# A nanobody against a bacterial DUF5615 protein

The target is a bacterial protein containing a DUF5615 domain, and the binder is a nanobody.

Target sequence: MASVGHDVVWAGDWPEDPGDEIILARAYDDRGILVTLDKDFGELAVFRGSPHCGILRLVDFRASQQAAVCVQVLRKHADELAAGAIITAEPGILRIRNPHHPPS

Starting nanobody: QVQLVESGGGLVQAGDSLRLSCAASGRTSSINIMGWFRQAPGKERERVASILIRRGSIDYADSVKGRFTISRDNAKRTLYLQMNTLKPEDTAVYYCAALLPGYDKYWGQGTQVTVSS

The two are predicted to dock like this:
């Protein structure tokens, strides 16, 4: 999953769950795009301003589909994610939230 | 739909304490995060403190750690901010905020806190 020019960090790959803030901070330190099934990471980023290099949340995909969905999203949106976007992917729907306001 | 109403602001002297309240009404069971923000004249709105409702995780801005305490009364659906050892640089309009699913953020109207030296 790191092959699209950006490192990818899966939130579920930790041997113990050290807590959402720690996982998010570690992904940021690695400059990795955080892939997760959990809504809490995006909420921390939006409300608390926790730093990140992109969050991709997958919703309602079968486990067998998740890697392919990640590849498809990263192929198109990796630069947006690296700039700090938060993307929620569901079957048939892709929602993108950019981290900054329009330049003006 | 969620409505947030702040109260408890006022004029105090440096070193005093003040307790802010935020009453939430409407679809409050949908709230994921609540918190306090503040905006001083001519400055950007900044986060003061927040709490994740389901997990209870709390954070504070560095400038208020050890002086401010966020808390919540689940039965009354009220968020509090206890502000101790107030400084003139704490002068701002304080806003209650809530985040709902879909990253919808709701704000109260704000309550003025003025700390004189």
């Amino acid at each position: 999953m790191a092959s699209v020019g950006h490192d990818v960090v899966w939130a579920g790959d930790w041997p113990e769950d050290p807590g959402d803030e720690i996982i998010l901070a570690r992904a940021y330190d690695d400059r990795g795009i955080l892939v997760t099934l959990d809504k809490d990471f995006g909420e921390l980023a939006v409300f608390r301003g926790s730093p990140h290099c992109g969050i991709l949340r997958l919703v309602d995909f079968r486990a067998s589909q998740q890697a392919a969905v990640c590849v498809q999203v990263l192929r198109k949106h990796a630069d947006e994610l690296a700039a700090g976007a938060i993307i929620t992917a569901e079957p048939g729907i892709l929602r993108i939230r950019n981290p900054h306001h329009p330049p003006s | 739909q969620v409505q947030l109403v702040e109260s408890g602001g006022g004029l105090v002297q440096a070193g005093d304490s003040l307790r802010l309240s935020c009453a939430a009404s409407g679809r409050t069971s949908s709230i994921n995060i609540m918190g306090w923000f503040r905006q001083a004249p001519g400055k950007e709105r900044e986060r003061v403190a927040s709490i994740l409702i389901r997990r209870g995780s709390i954070d504070y801005a560095d400038s208020v750690k050890g002086r401010f305490t966020i808390s919540r009364d689940n039965a009354k659906r009220t968020l509090y901010l206890q502000m101790n050892t107030l400084k003139p640089e704490d002068t701002a309009v304080y806003y209650c905020a809530a985040l709902l699913p879909g990253y919808d953020k709701y704000w109260g109207q704000g309550t003025q806190v003025t700390v004189s030296s």

The site on the target includes a run of acidic residues (D17, D20, D38, D40), a helical stretch from K39 to R48, and neighbouring strands bearing R57, I86, T88, R95 and R97. Numbering is sequential along each chain and follows no antibody scheme.

All structures here are modelled, so read every effect on binding as a prediction, not a measurement. Each variant is made from the baseline, the best design so far, and compared with it.

## CDR1 and CDR2 at the target's charged residues

Should the pair M34T and D59Q be classed as enhancing affinity, reducing it or leaving it alone?

Enhancing, by prediction, and this variant becomes the baseline. In CDR2, Q59 still packs against target R48 but gives up the salt bridge that D59 makes. In CDR1, residue 34 only grazes target F47, whether methionine or threonine. These contacts do not explain the gain.

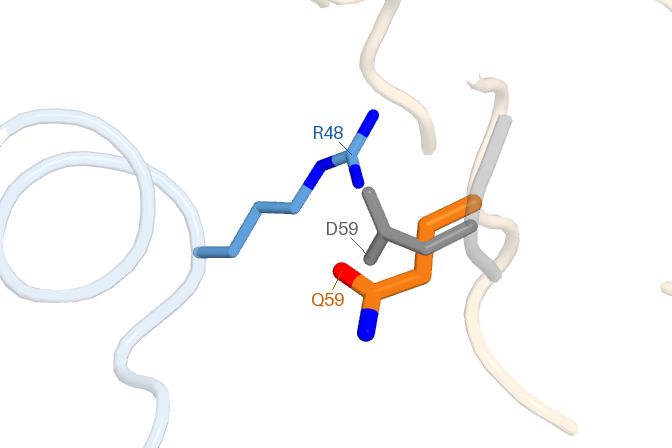
D59Q beside target R48, with the old side chain in gray, the new one in orange and target residues in blue. Dashes in these pictures mark polar contacts in a single prediction; the discussion ignores those that don't recur across predictions.

Do N32E and R55Y make the binder less effective?

Yes, far less in the prediction, which finds no reliable pose. The baseline's N32, in CDR1, hydrogen-bonds to target D40 and E43, and its R55, in CDR2, forms salt bridges with target D20, D38 and D40. Bringing in an acid while removing a positive charge plausibly suits this acidic surface badly.

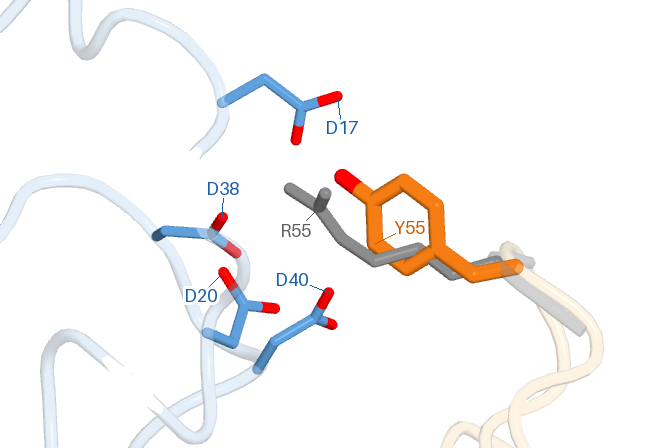
R55Y laid onto the earlier pose, near target D17, D20, D38 and D40.

A colleague thinks the variant with I51L and R55K binds more poorly than the baseline. Is that so?

No, predicted binding is comparable, and the baseline stays. K55 keeps the salt bridges to target D20, D38 and D40, which suggests that lysine can stand in for arginine. Residue 51, also in CDR2, only brushes target R48 in either form.

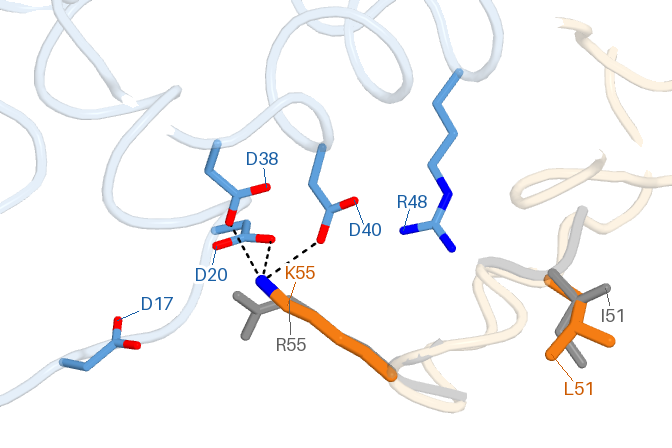
R55K and I51L with target D17, D20, D38, D40 and R48.

Can I order S50R with L52K without worrying about losing binding?

No, predicted binding drops steeply, and the binder has no dependable placement. In the baseline's CDR2, S50 lies against target F47 and hydrogen-bonds to target R48, while L52 rests on target D40. An arginine at 50 may crowd that spot and repel target R48, though the lysine could also contribute.

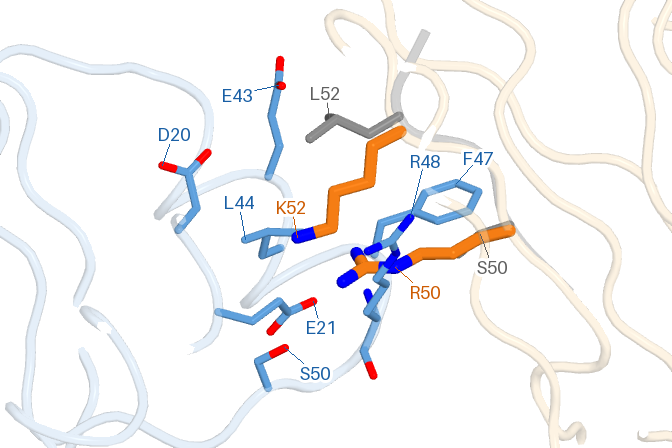
L52K and S50R laid onto the earlier pose, near target E43, L44, F47 and R48.

## Around target F47

If the binder carried A97K and K105F, would it bind more strongly?

No, it is expected to bind much more weakly, with no convincing pose. The baseline's A97 and K105, both in CDR3, pack against target F47. A long, charged lysine probably fits poorly where an alanine meets an aromatic ring, but the phenylalanine's part cannot be separated out.

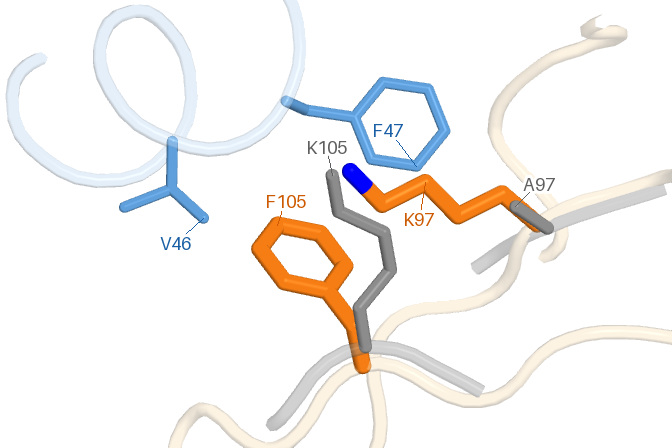
K105F and A97K laid onto the earlier pose, beside target V46 and F47.

Is I33V affinity-enhancing, affinity-reducing or neutral?

It reduces predicted affinity, and the pose becomes uncertain. The baseline's I33, in CDR1, packs against target E43, F47 and R48. Valine is shorter by just one carbon, so this pose seems to rely on isoleucine's reach.

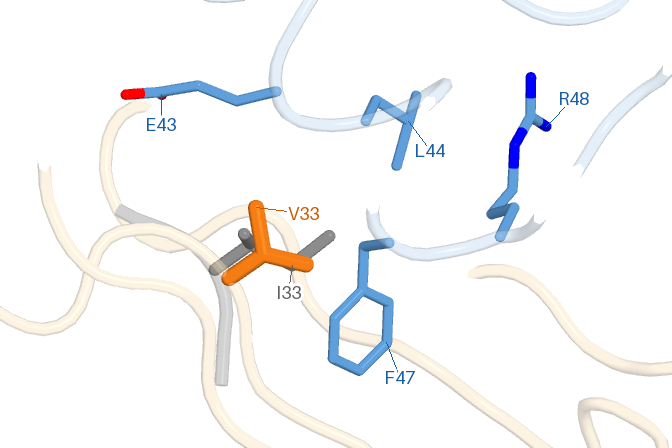
I33V with target E43, L44, F47 and R48.

Do N32D and K105V leave the binder less effective?

No, more effective in the model, and both enter the baseline. Binder D32 trades the asparagine's hydrogen bonds to target D40 and E43 for a salt bridge with target K39. V105 still packs on target F47, a natural partner for a nonpolar side chain.

The surroundings shift too: binder T34 now hydrogen-bonds to target E43, and binder S50 adds a backbone hydrogen bond to target R48. Binder I33 loses its packing on target E43 and F47, and S50 also leaves that ring. Neither change can take sole credit. An acid is evidently acceptable at 32, so the earlier loss with N32E may reflect glutamate's length or the accompanying R55Y.

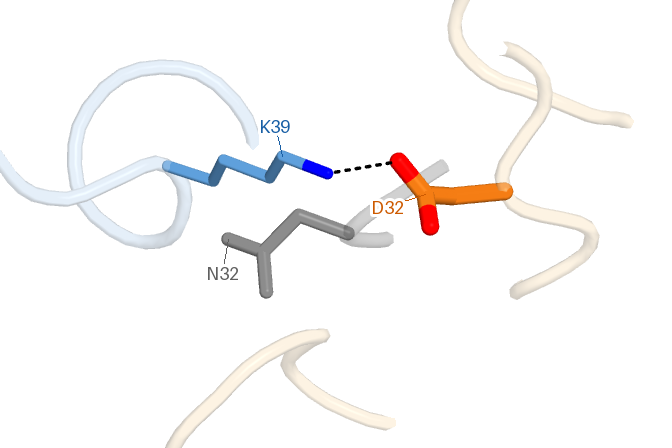
N32D beside target K39, with the old binder laid onto the new pose.

## CDR3 and the target's strands

Is my colleague justified in expecting poorer binding from S50Y with Y103L?

Yes, the prediction is far poorer and gives no trustworthy pose. The baseline's S50 hydrogen-bonds to target R48. Its Y103, in CDR3, packs on target K39, G42 and I86 and hydrogen-bonds to target R57 and the backbone of target K39. Leucine cannot make those side-chain bonds, and tyrosine may be too bulky for position 50; either could matter.

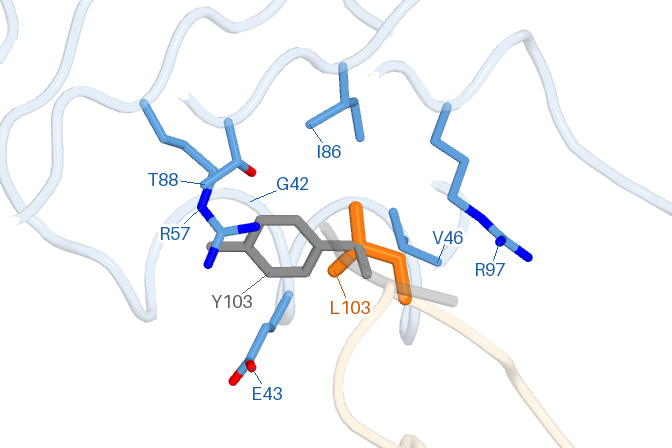
Y103L with target G42, E43, V46, R57, I86, T88 and R97.

Is P101H safe to order if I want to keep binding?

No, modelled binding falls sharply, and no pose is credible. The baseline's P101, in CDR3, packs against target R95. Proline restricts the backbone, so replacing it may loosen the loop's shape as well as disturb that contact.

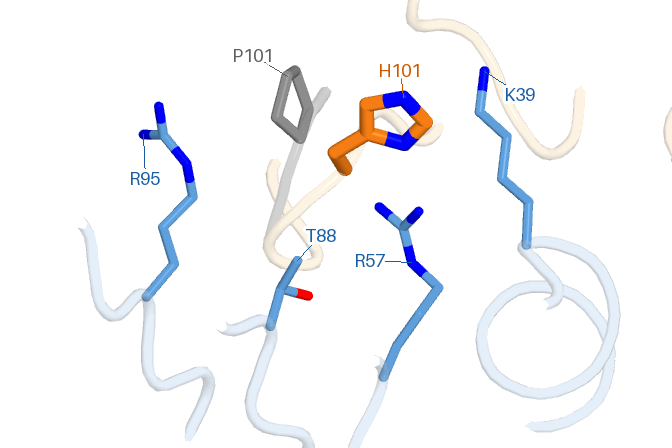
P101H laid onto the earlier pose, near target K39, R57, T88 and R95.

## CDR2 between the acidic patch and target R48

Would R55S together with I58T strengthen binding?

No, predicted binding weakens greatly, leaving the pose unresolved. In this baseline, R55 forms salt bridges with target D17 and D20, which serine cannot do. Binder I58 has only marginal contact with target R48, so any harm from threonine might come through the shape of CDR2.

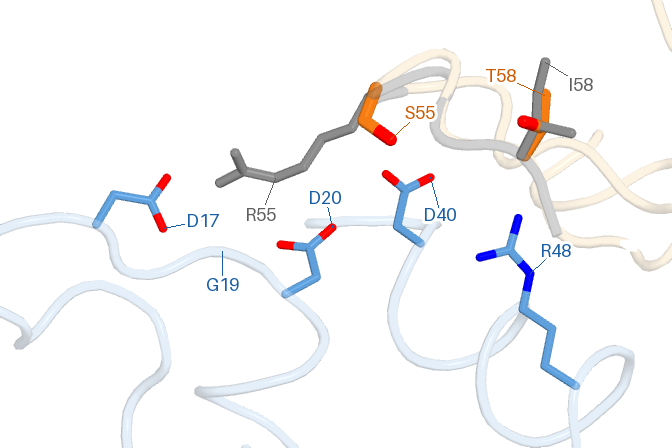
R55S and I58T laid onto the earlier pose, near target D17, D20, D40 and R48.

How should R55S with Q59D be categorised: enhancing, reducing or neutral?

As enhancing predicted affinity, and this variant is the new baseline. Binder S55 loses the salt bridges but hydrogen-bonds to target D40 through both backbone and side chain. Neighbouring binder R54 swaps its salt bridge with target D38 for packing on target D40.

Binder D59 packs on target R48 as the glutamine does. No salt bridge appears, although the opposite charges may still help. Serine at 55 is thus tolerated in this setting, which casts suspicion on I58T in the previous variant.

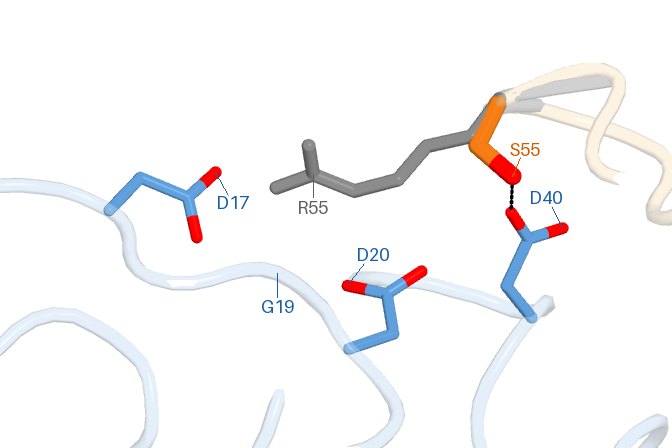
R55S with target D17, G19, D20 and D40.

Do T34R and D59Q render the binder less effective?

Yes, it is predicted to be less effective. Binder R34 loses the threonine's hydrogen bond and packing with target E43. Instead of pairing with that acid, it lies against target F47, as framework R47 of the binder now does. Q59 keeps the packing on target R48 but has no charge to complement it. Both changes may cost something.

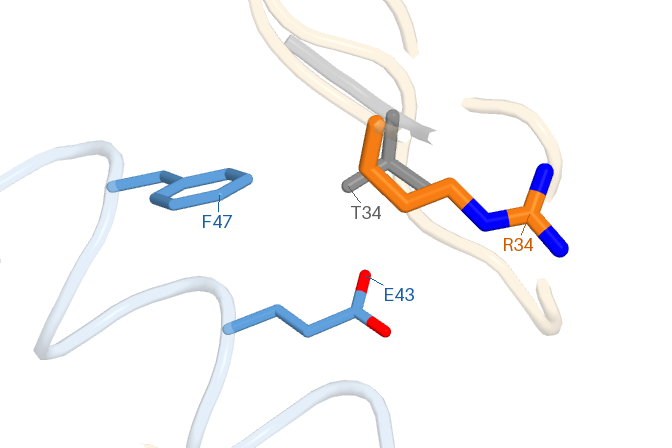
T34R with target E43 and F47.

## Packing by CDR3 and CDR2

My colleague believes Y103A binds less well than the baseline. Do you agree?

No, computed binding is about the same, and the baseline keeps its tyrosine. Binder A103 loses the contacts with target K39, G42 and R57, but still packs on target I86 and keeps the backbone hydrogen bond to target R97. Binder L99 picks up target G42, while binder L52 loses contact with target E43.

The tyrosine ring therefore looks dispensable. That makes S50Y the likelier problem in its pairing with Y103L, though leucine is never tested alone.

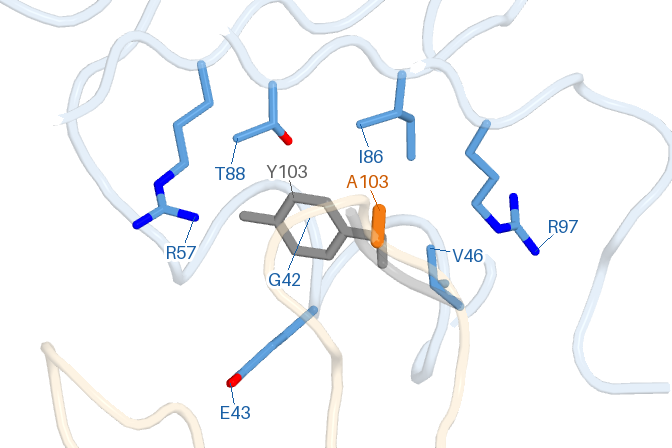
Y103A with target G42, E43, V46, R57, I86, T88 and R97.

Can I order L52F with G102D and count on keeping binding?

No, a large loss is predicted, without any settled pose. The baseline's L52 nestles among target D40, E43, L44 and R48, where a rigid ring may not fit. Its G102, in CDR3, skims target T88, R95 and R97. Aspartate might seem a match for those arginines, but the loop may need glycine's small size or flexibility.

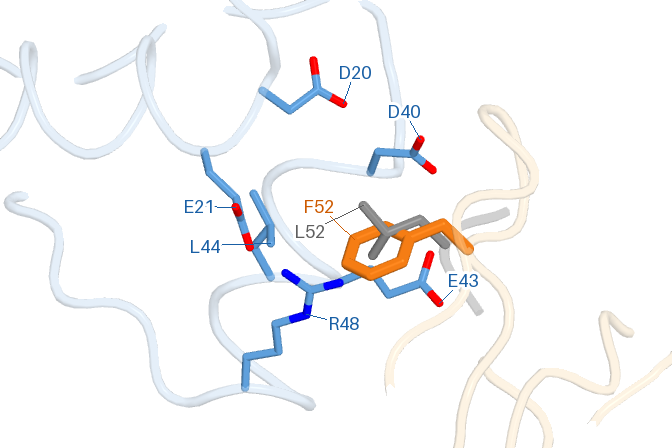
L52F with target D20, E21, D40, E43, L44 and R48.

If the binder had P101G and G102L, would its hold on the target tighten?

No, it is expected to weaken severely, and the model cannot place the binder with confidence. The baseline's P101 packs on target R95 and makes a backbone hydrogen bond to target T88. These changes free the backbone at 101 and add bulk at 102, which probably reshapes this part of CDR3.

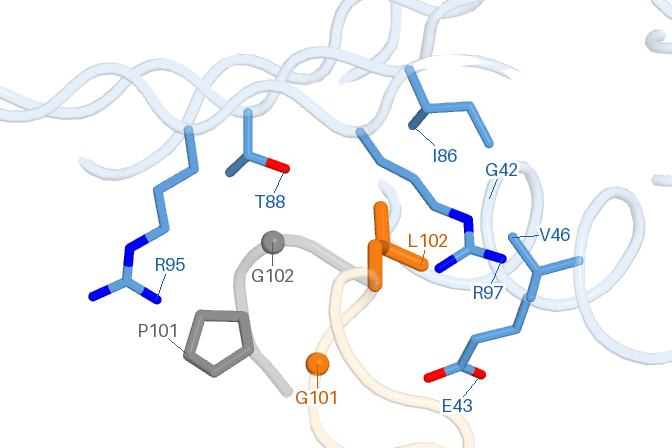
G102L and P101G near target I86, T88, R95 and R97.

## Polar contacts across the loops

Does I51V with D59N count as enhancing, reducing or neutral for affinity?

Strongly reducing, by prediction, with no firm pose. The baseline's I51 only grazes target E43 and R48, and its D59 packs on target R48. Asparagine removes a complementary charge, but earlier designs hold a pose with neutral glutamine there. The contacts leave a loss this large unexplained.

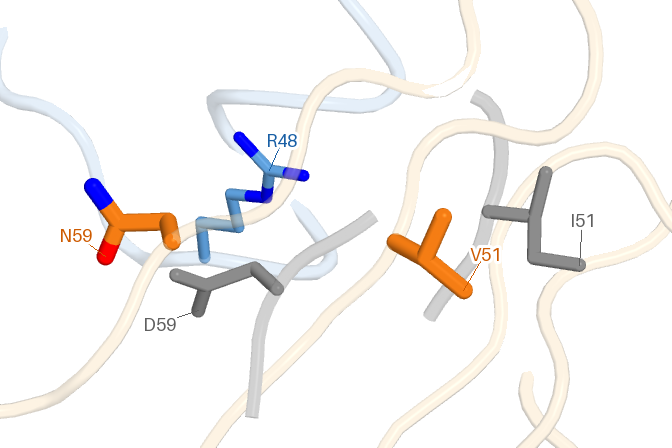
D59N and I51V beside target R48.

Would S57W and D104L make this a less effective binder?

Yes, much less effective in the model, which offers no reliable pose. In CDR2, the baseline's S57 hydrogen-bonds to target R48 through side chain and backbone. In CDR3, its D104 hydrogen-bonds to target H101. Both changes put larger, greasier groups in place of small polar ones, plausibly breaking those bonds.

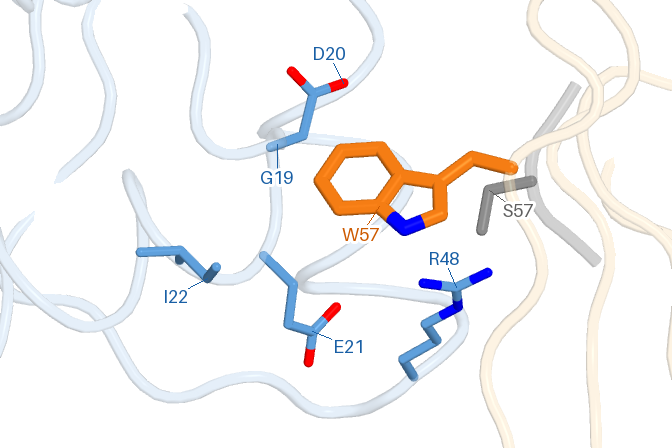
S57W with target G19, D20, E21, I22 and R48.

Is it true, as a colleague suggests, that D32Y with T34M binds more poorly?

Yes, predicted binding is far weaker, and the pose is in doubt. Tyrosine cannot reproduce the salt bridge from binder D32 to target K39, and methionine lacks the hydroxyl that suits binder T34 to target E43. The starting design does carry M34, so methionine is acceptable in at least one setting.

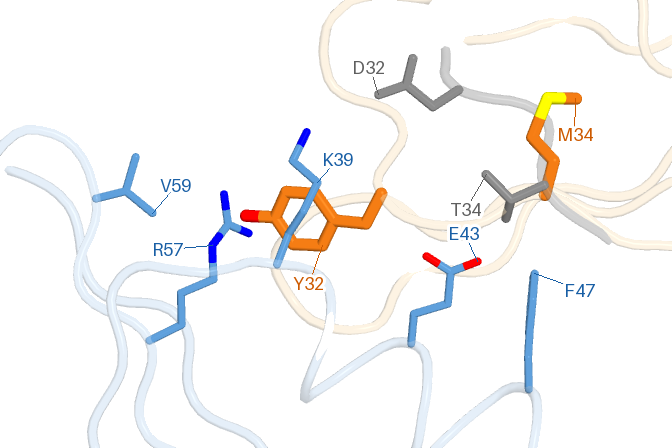
D32Y and T34M laid onto the earlier pose, near target K39, E43, F47 and R57.

Could I order S55R without risking binding?

Yes, binding is predicted to improve, and the change is kept. Binder R55 regains the salt bridges with target D17 and D20 and retains the backbone hydrogen bond to target D40. Binder R54 returns to its salt bridge with target D38.

This single change shows that the model prefers arginine to serine at the acidic patch. It also suggests that Q59D drives the earlier gain from R55S with Q59D.

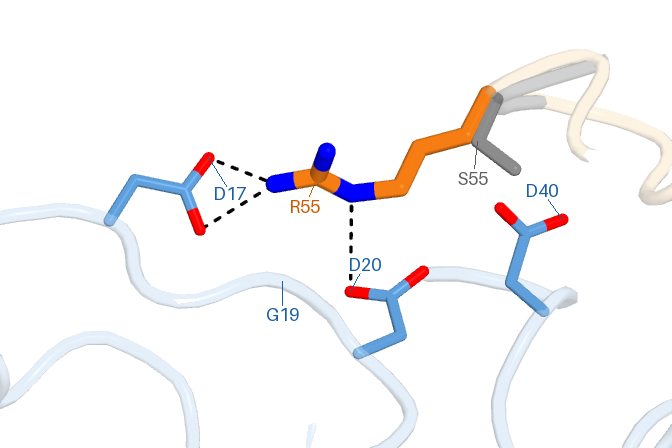
S55R with target D17, G19, D20 and D40.

## The whole interface

The best design overall is the S55R variant, which differs from the start by N32D, M34T and K105V. It is predicted to bind far better than the starting nanobody, with moderate confidence in the modelled interface.

Final nanobody: QVQLVESGGGLVQAGDSLRLSCAASGRTSSIDITGWFRQAPGKERERVASILIRRGSIDYADSVKGRFTISRDNAKRTLYLQMNTLKPEDTAVYYCAALLPGYDVYWGQGTQVTVSS

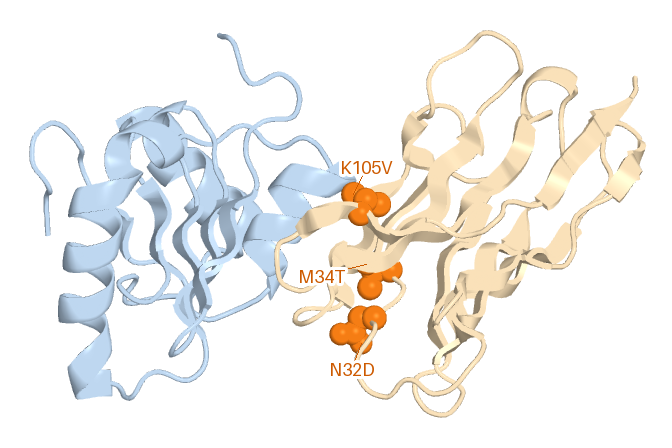
The final complex, with the target in pale blue, the binder in pale orange and side chains that differ from the start as orange spheres.

What does this target want from a binder?

The predictions favor matched charges. Binder R54 and R55 meet the target's D17, D20 and D38, and lysine also appears to serve at 55. An aspartate at binder position 32 pairs with target K39, and one at 59 suits target R48. Small hydroxyl side chains fit nearby, with binder T34 at target E43 and binder S50 and S57 at target R48.

They also favor nonpolar packing around target F47, supplied by binder F37, A97, L99 and V105, with binder L52 against the same helical stretch. Binder P101 and G102 are best preserved beside the target's strands, whereas position 103 accepts alanine as well as tyrosine.

What the predictions disfavor is replacing P101, shortening I33 in the early pose, and adding bulk at binder positions 34, 50, 52, 57, 97 or 102. The evidence on bulk comes from paired changes, so it is less certain for any one position.